# Fitting a nanobody to a DUF4939 surface

How do you grip a surface that mixes oil with charge? Our target, a DUF4939 domain-containing protein from Pleosporales, offers leucines and aromatic rings on its helices, bordered by loops rich in charged residues. A binder has to cover the first kind while leaving the second with partners or with water.

Here is the target: MSDTPMNTPNETSSSRTKVARPDLFHGDRHKLEDWILQFDLFFRFEDEKVDPTNRGLLMASYMRGTAATWIKPYLNKYMDDNDDDDDVKRMFEDHPTFKDKLRQQL

And here is our starting nanobody: QVKLEESGGGLVQAGGSLRLSCAASGSSIINMLVGWFRQAPGKEREFVADILGLPRYRYYADSVKGRFTIYRDNYKNTVYLQMNSLKPEDTAVYYCNAHDLRSGEEYWGQGTQVTVSS

The predicted pose of the binder on its target:
């Protein structure tokens, strides 16, 4: 039976399709779903896999402007060894929850 | 305040290697997305590679993948870019950039020149 090509017509250097680096996100709400999609594709297809519990932190590292300002207090709580906020921990470590939080708050 | 000091640039023949260093002071690089960008004369600055310490993550532009390696030394608070199989097209000023996740601030180094002769 004939094969179904997985790749786009523009890849050249390996046996798998390379995924572009996700864009920086500056807080523009109507770009949010496209940005989330960029990261979903990146997590699925990029060679260096990111553990699902760390995907929120990586996405946060690509936030700038008003997005960075919004997430800063959550990041500070999450990275504070002396802060044990279960909701913030779940926000970063449960990736579907992270994406839902973005949709609700941004 | 965070300062980034780049070093390791220079003149090298095509096929050669260089290692760039970006030494940070004022805060730990483990909380930073640190990247290298380059700008050739008359061109826009382009992304080369970045690294995040927690979580451990690295990404490379297609034009350098397989030839360049980004890595960090937490003890020296320094990010390195090992550049192998250099081409004249790699000639540019290379800039270190850091985005501190805790403060939200972004920092740039002064740039270091890399010149690859044929």
């Amino acid at each position: 039976m004939s094969d179904t090509p997985m790749n786009t017509p523009n890849e050249t250097s390996s046996s798998r399709t390379k995924v572009a680096r996700p864009d920086l996100f500056h807080g523009d709400r109507h770009k949010l779903e496209d940005w989330i999609l960029q990261f979903d594709l990146f997590f699925r297809f990029e060679d260096e896999k990111v553990d699902p519990t760390n995907r929120g932190l990586l996405m946060a590292s690509y936030m700038r402007g008003t997005a960075a300002t919004w997430i800063k207090p959550y990041l500070n709580k999450y990275m504070d060894d002396n802060d044990d906020d279960d909701d913030v921990k779940r926000m970063f470590e449960d990736h579907p929850t992270f994406k839902d939080k973005l949709r609700q708050q941004l | 305040q965070v300062k980034l000091e780049e070093s390791g640039g220079g003149l090298v023949q095509a096929g050669g290697s260089l290692r760039l260093s970006c030494a940070a002071s004022g805060s730990s690089i483990i909380n930073m997305l640190v990247g290298w960008f380059r700008q050739a004369p008359g061109k826009e600055r382009e992304f080369v590679a970045d690294i995040l310490g927690l979580p451990r993550y690295r990404y490379y532009a297609d034009s350098v993948k397989g030839r360049f390696t980004i890595y960090r030394d937490n003890y020296k608070n320094t990010v390195y870019l090992q550049m192998n199989s250099l081409k004249p097209e790699d000639t540019a000023v290379y800039y270190c950039n850091a985005h501190d996740l805790r403060s939200g601030e972004e920092y740039w180094g002064q740039g270091t020149q890399v010149t690859v002769s044929s």

Numbering runs sequentially along each chain, without any antibody convention. Every structure and every change in binding is a computed prediction, unconfirmed by measurement. We compare each variant with the reference, meaning the best design so far.

## The CDR2 tyrosines

We begin with Pro55→Asn + Tyr57→Phe, and the computed outcome is strongly negative for binding. In the reference, Pro55 rests against target Asn54 and Leu57, and Tyr57 against target Phe42 and Leu58. The variant has no reliable docking arrangement. Losing proline's rigidity or tyrosine's hydroxyl could matter, but we cannot separate them.

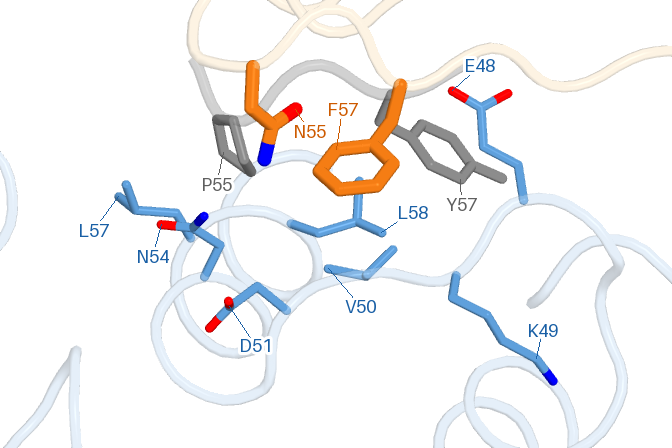
Pro55→Asn + Tyr57→Phe overlaid on the reference pose, with old side chains gray, new ones orange, and target residues, including Asn54, Leu57 and Leu58, blue. Dashes in these pictures mark polar contacts in a single prediction; a bond that most other predictions lack is treated as absent in the text.

With Tyr57→Arg alone, predicted affinity turns out far lower. The ring that covers target Phe42 and Leu58 becomes a flexible, charged chain, and no convincing complex emerges. That greasy patch is probably a poor home for a charge.

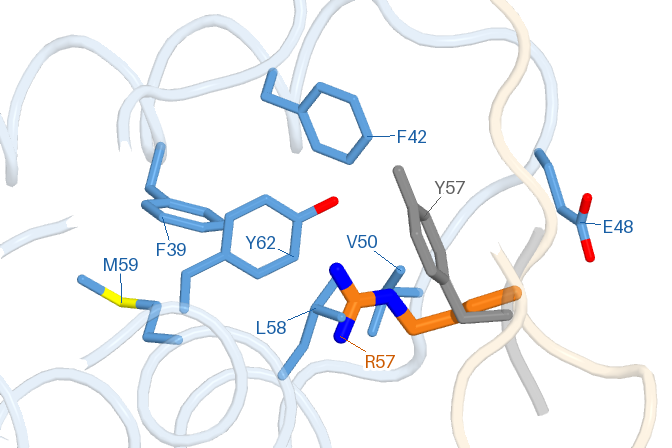
Tyr57→Arg overlaid on the reference pose, near target Phe42, Leu58 and Tyr62.

Leu33→Pro + Tyr59→Asn heavily disfavors modelled binding. Leu33, in CDR1, normally meets target Ser61 and Tyr62. Tyr59 hydrogen-bonds to the target backbone at Val19 and Arg21, and lies against target Arg21, Phe42 and Glu46. The variant cannot be placed with confidence. Proline may distort the backbone, and asparagine may be too short; either could be responsible.

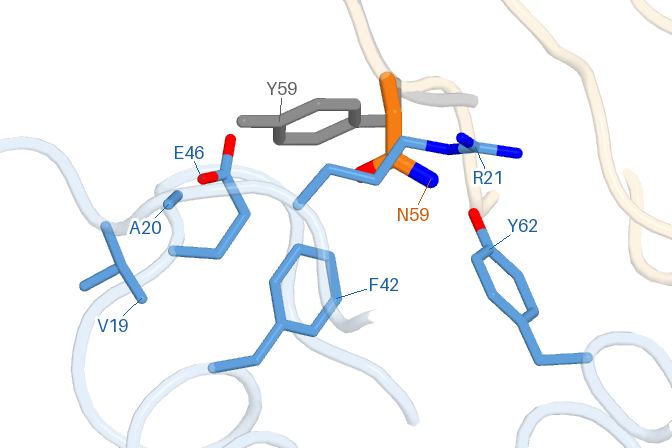
Tyr59→Asn overlaid on the reference pose, near target Val19, Arg21, Phe42 and Glu46.

## Around target Leu58 and Ser61

Between the reference and Gly53→Asp, the better predicted binder is the variant. Neither glycine nor aspartate makes a lasting target contact here, and binder Lys65 loses its salt bridge to target Asp47, so the contacts do not explain the gain. We carry Asp53 forward.

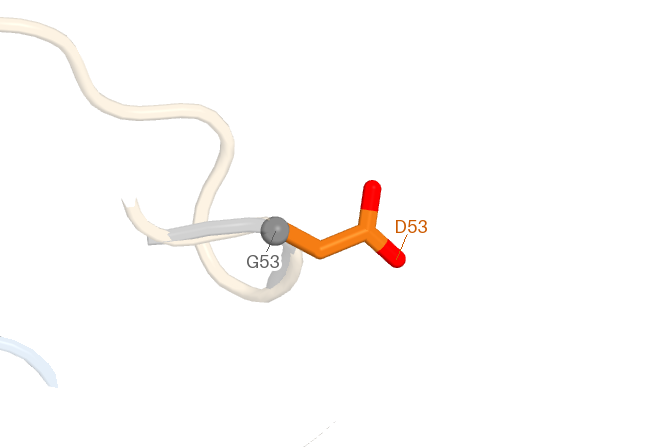
Gly53→Asp, with no target residue near enough to be drawn.

For Leu52→Val, the computed result is sharply negative. Leu52, in CDR2, only grazes target Leu58 and Ser61 in this reference, yet shortening it leaves no dependable pose. Perhaps leucine's reach matters, or it supports the loop's shape.

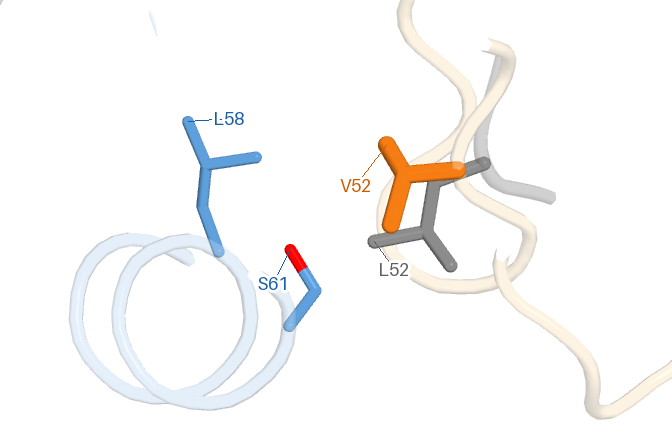
Leu52→Val beside target Leu58 and Ser61.

After Leu52→Thr, expected affinity is much lower. The light contact with target Leu58 and Ser61 again gives way to an uncertain placement. Threonine and valine are both short and branch near the backbone, so shape seems a likelier cause than polarity.

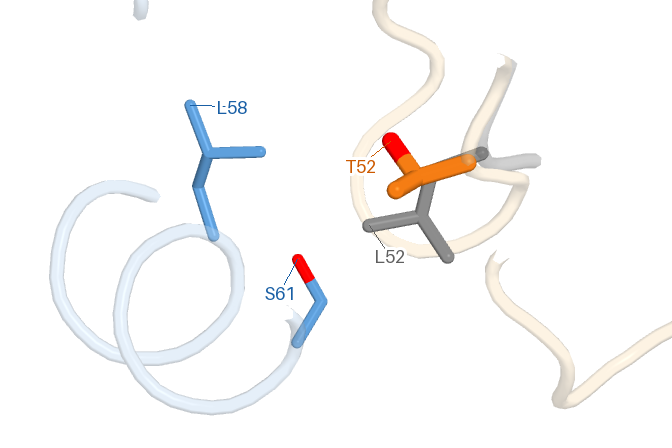
Leu52→Thr beside target Leu58 and Ser61.

Leu33→Phe strongly disfavors predicted binding. Leucine fits against target Ser61 and Tyr62, whereas phenylalanine yields no trustworthy complex. Both are hydrophobic, which suggests this spot needs leucine's particular shape, a reading that also fits the earlier proline variant.

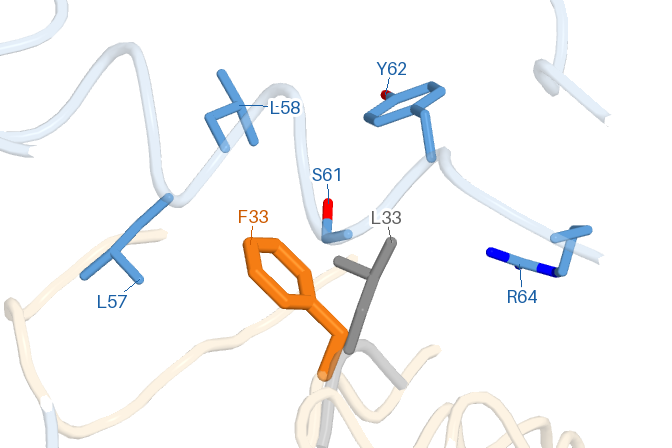
Leu33→Phe near target Leu58, Ser61 and Tyr62.

Set His99→Phe against the reference, and the variant is by far the better modelled binder. This CDR3 histidine hydrogen-bonds to the backbone of target Met63 and leans on target Arg64. Phenylalanine gives up the bond, keeps Arg64 and adds target Ser61, while the Lys65 salt bridge to target Asp47 returns. A nonpolar ring, which sheds water more easily, plausibly gains more than the bond is worth. Phe99 joins Asp53 in the reference.

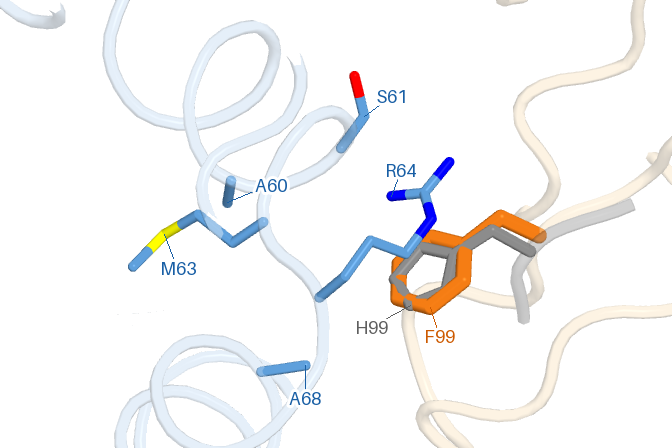
His99→Phe among target Ser61, Met63, Arg64 and Ala68.

## Along CDR2 and across to CDR3

Leu52→Ala + Tyr59→Glu computes as strongly negative for binding. Ala52 no longer reaches target Leu58. Glu59 still touches target Arg21, but loses tyrosine's backbone hydrogen bonds and brings a negative charge close to target Glu46. The binder shifts, and Arg102 loses its bonds to target Asn76. New contacts, including a salt bridge from binder Glu105 to target Lys72, evidently fail to compensate. Lost packing and repulsion may both contribute.

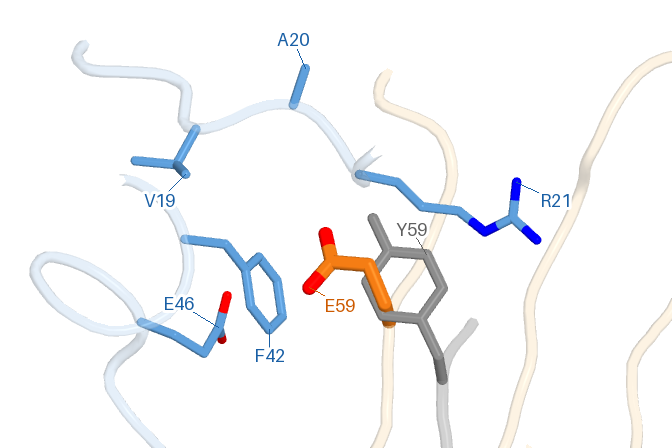
Tyr59→Glu near target Arg21, Phe42 and Glu46.

Following Tyr57→Gln, predicted affinity drops steeply. Here tyrosine contacts target Phe42, Leu58 and Tyr62, and hydrogen-bonds to the last of these. Glutamine retains only Leu58. The pose moves, and binder Tyr59 loses its hold on the target backbone. Taken with the arginine result, this suggests that Tyr57 seats this whole stretch of CDR2.

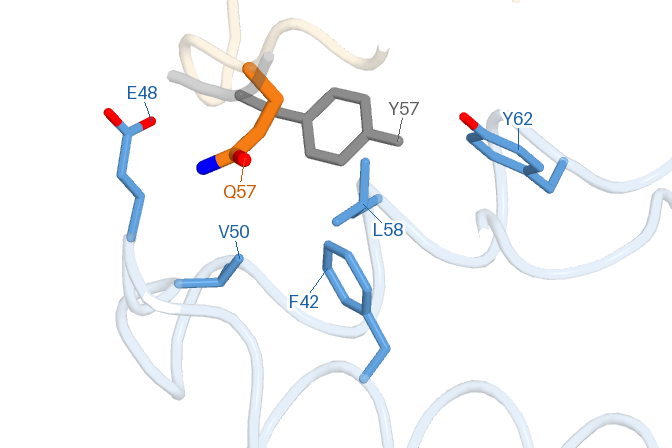
Tyr57→Gln near target Phe42, Leu58 and Tyr62.

Arg58→Thr + Leu101→Phe greatly disfavors computed binding. Position 58 trades a salt bridge with target Glu48 for a hydrogen bond. Position 101 keeps target Ser61 but exchanges target Met79 for Ala60 and Leu75. The binder again shifts, breaking the bonds between Arg102 and target Asn76. Either the lost charge or the added bulk could be behind this.

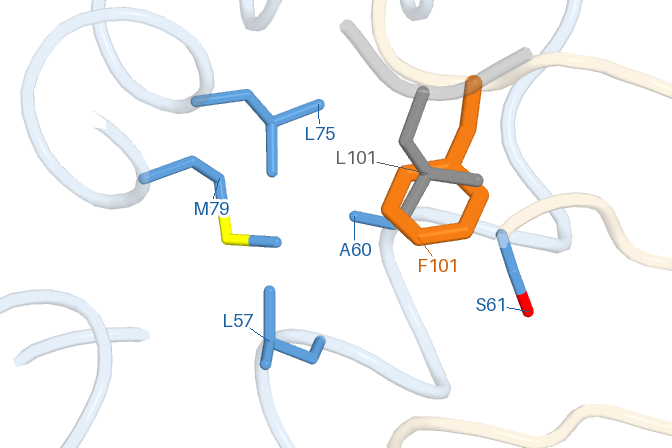
Leu101→Phe among target Ala60, Ser61, Leu75 and Met79.

Between the reference and Pro55→Ile + Ser103→Ala, the prediction prefers the variant. Isoleucine keeps proline's contacts with target Asn54 and Leu58, though not Leu57. Alanine, like serine, hydrogen-bonds through its backbone to target Lys72. Elsewhere, Tyr57 loses its packing against target Tyr62, and Lys65 its bridge to target Asp47. The contacts offer no clear explanation, and neither mutation can claim the credit alone. Both enter the reference.

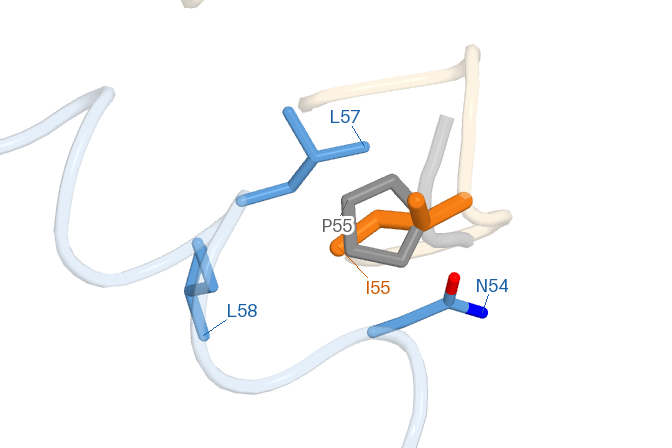
Pro55→Ile beside target Asn54, Leu57 and Leu58.

## Target Arg21 and the Leu57 patch

For Asp50→Asn + Leu54→Phe, the computed outcome is essentially flat. Asn50 keeps the hydrogen bond to target Tyr62 but loses the salt bridge to target Arg21. Phe54 keeps target Leu57 and also reaches target Met79. A loss and a gain may cancel, or both may be small. The reference stands.

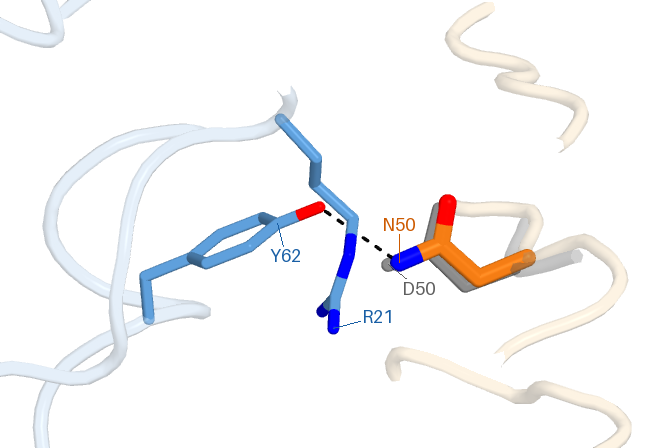
Asp50→Asn beside target Arg21 and Tyr62.

With Leu54→Asp, modelled affinity comes out far lower. Leucine covers target Leu57, while aspartate finds no stable partner, and binder Phe99 also loses contact with target Ser61 and Ala68. Since the variant containing Phe54 holds its ground, this position appears to need a hydrophobic side chain.

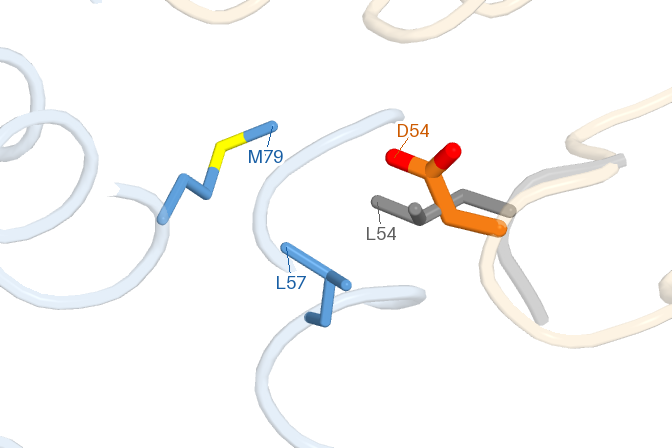
Leu54→Asp near target Leu57 and Met79.

Ile55→Val has a roughly neutral influence on predicted binding. Valine keeps target Asn54 and touches target Leu57 instead of Leu58. Either branched hydrocarbon seems adequate, and we keep isoleucine.

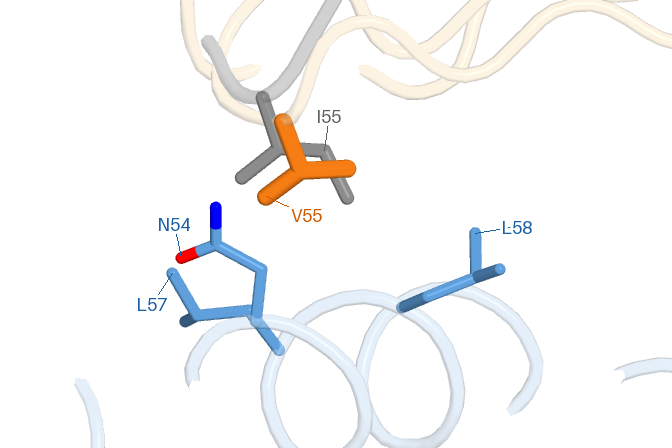
Ile55→Val beside target Asn54, Leu57 and Leu58.

## The tip of CDR3

Between the reference and Ala103→Thr, neither is clearly the better predicted binder. The hydrogen bond to target Lys72 comes from the binder's backbone and survives, which probably explains the tolerance. Binder Arg102 loses its side-chain bond to target Asn76 at no evident cost. Alanine stays.

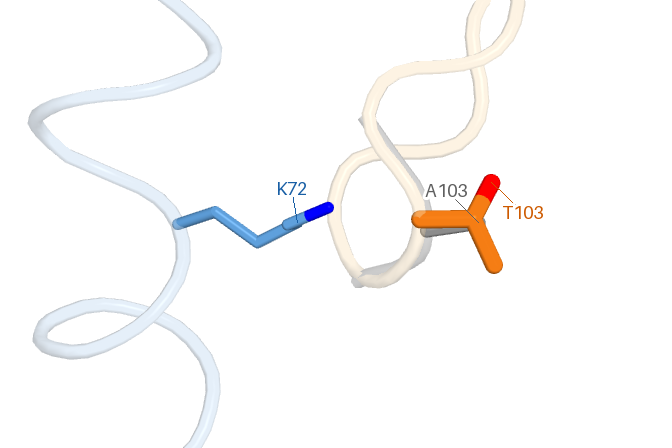
Ala103→Thr beside target Lys72.

Arg102→Lys computes as about level with the reference. Lysine preserves the backbone bond to target Asn76 and the contact with target Met79, and rests against Asn76 where arginine's side chain hydrogen-bonds. That side-chain bond again looks dispensable. We retain arginine.

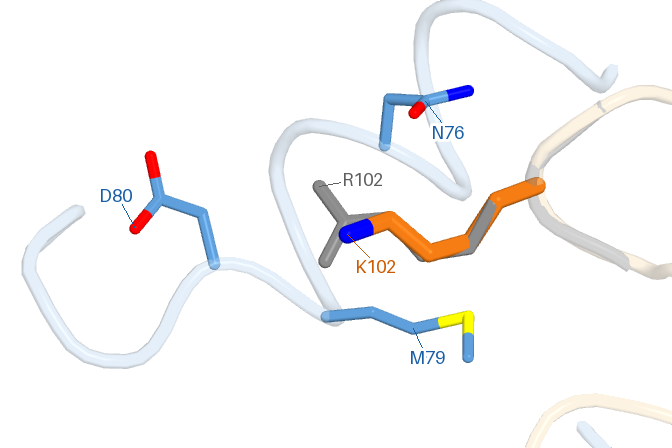
Arg102→Lys near target Asn76, Met79 and Asp80.

## The whole interface

Our best design carries Gly53→Asp + Pro55→Ile + His99→Phe + Ser103→Ala. It has a confidently modelled interface and is predicted to bind far better than the start.

Its sequence is: QVKLEESGGGLVQAGGSLRLSCAASGSSIINMLVGWFRQAPGKEREFVADILDLIRYRYYADSVKGRFTIYRDNYKNTVYLQMNSLKPEDTAVYYCNAFDLRAGEEYWGQGTQVTVSS

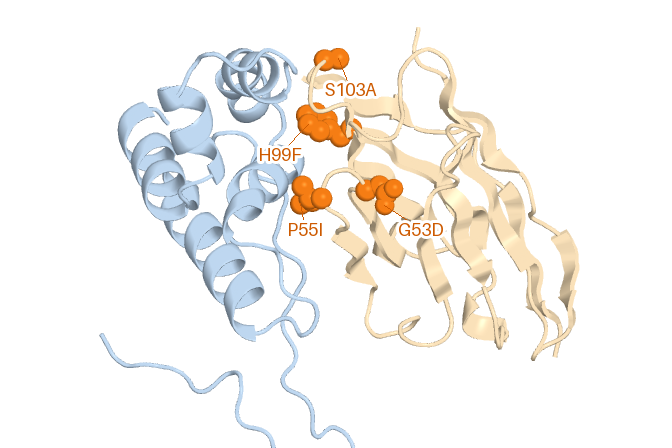
The final complex, with the target pale blue, the binder pale orange, and side chains that differ from the start as orange spheres.

So what does this target want? The predictions favor a well-fitted hydrophobic cover over its helices. On the binder, that means leucines at 33 and 52, nonpolar side chains at 54 and 55, and phenylalanine at 99 against target Ser61, Arg64 and Ala68. They favor Tyr57 over target Phe42 and Leu58, and probably Tyr59 and Leu101, although those two change only alongside other mutations.

Around that core, the favored design keeps salt bridges from Asp50 to target Arg21 and from Glu106 to target Arg64, neither tested alone, and Asp53 helps for reasons unclear. Binder positions 102 and 103 hydrogen-bond through their backbones and accept modest substitutions. What the predictions discourage is shortening Leu52, enlarging Leu33, or replacing the packing side chains at 54 and 57 with charged or strongly polar ones.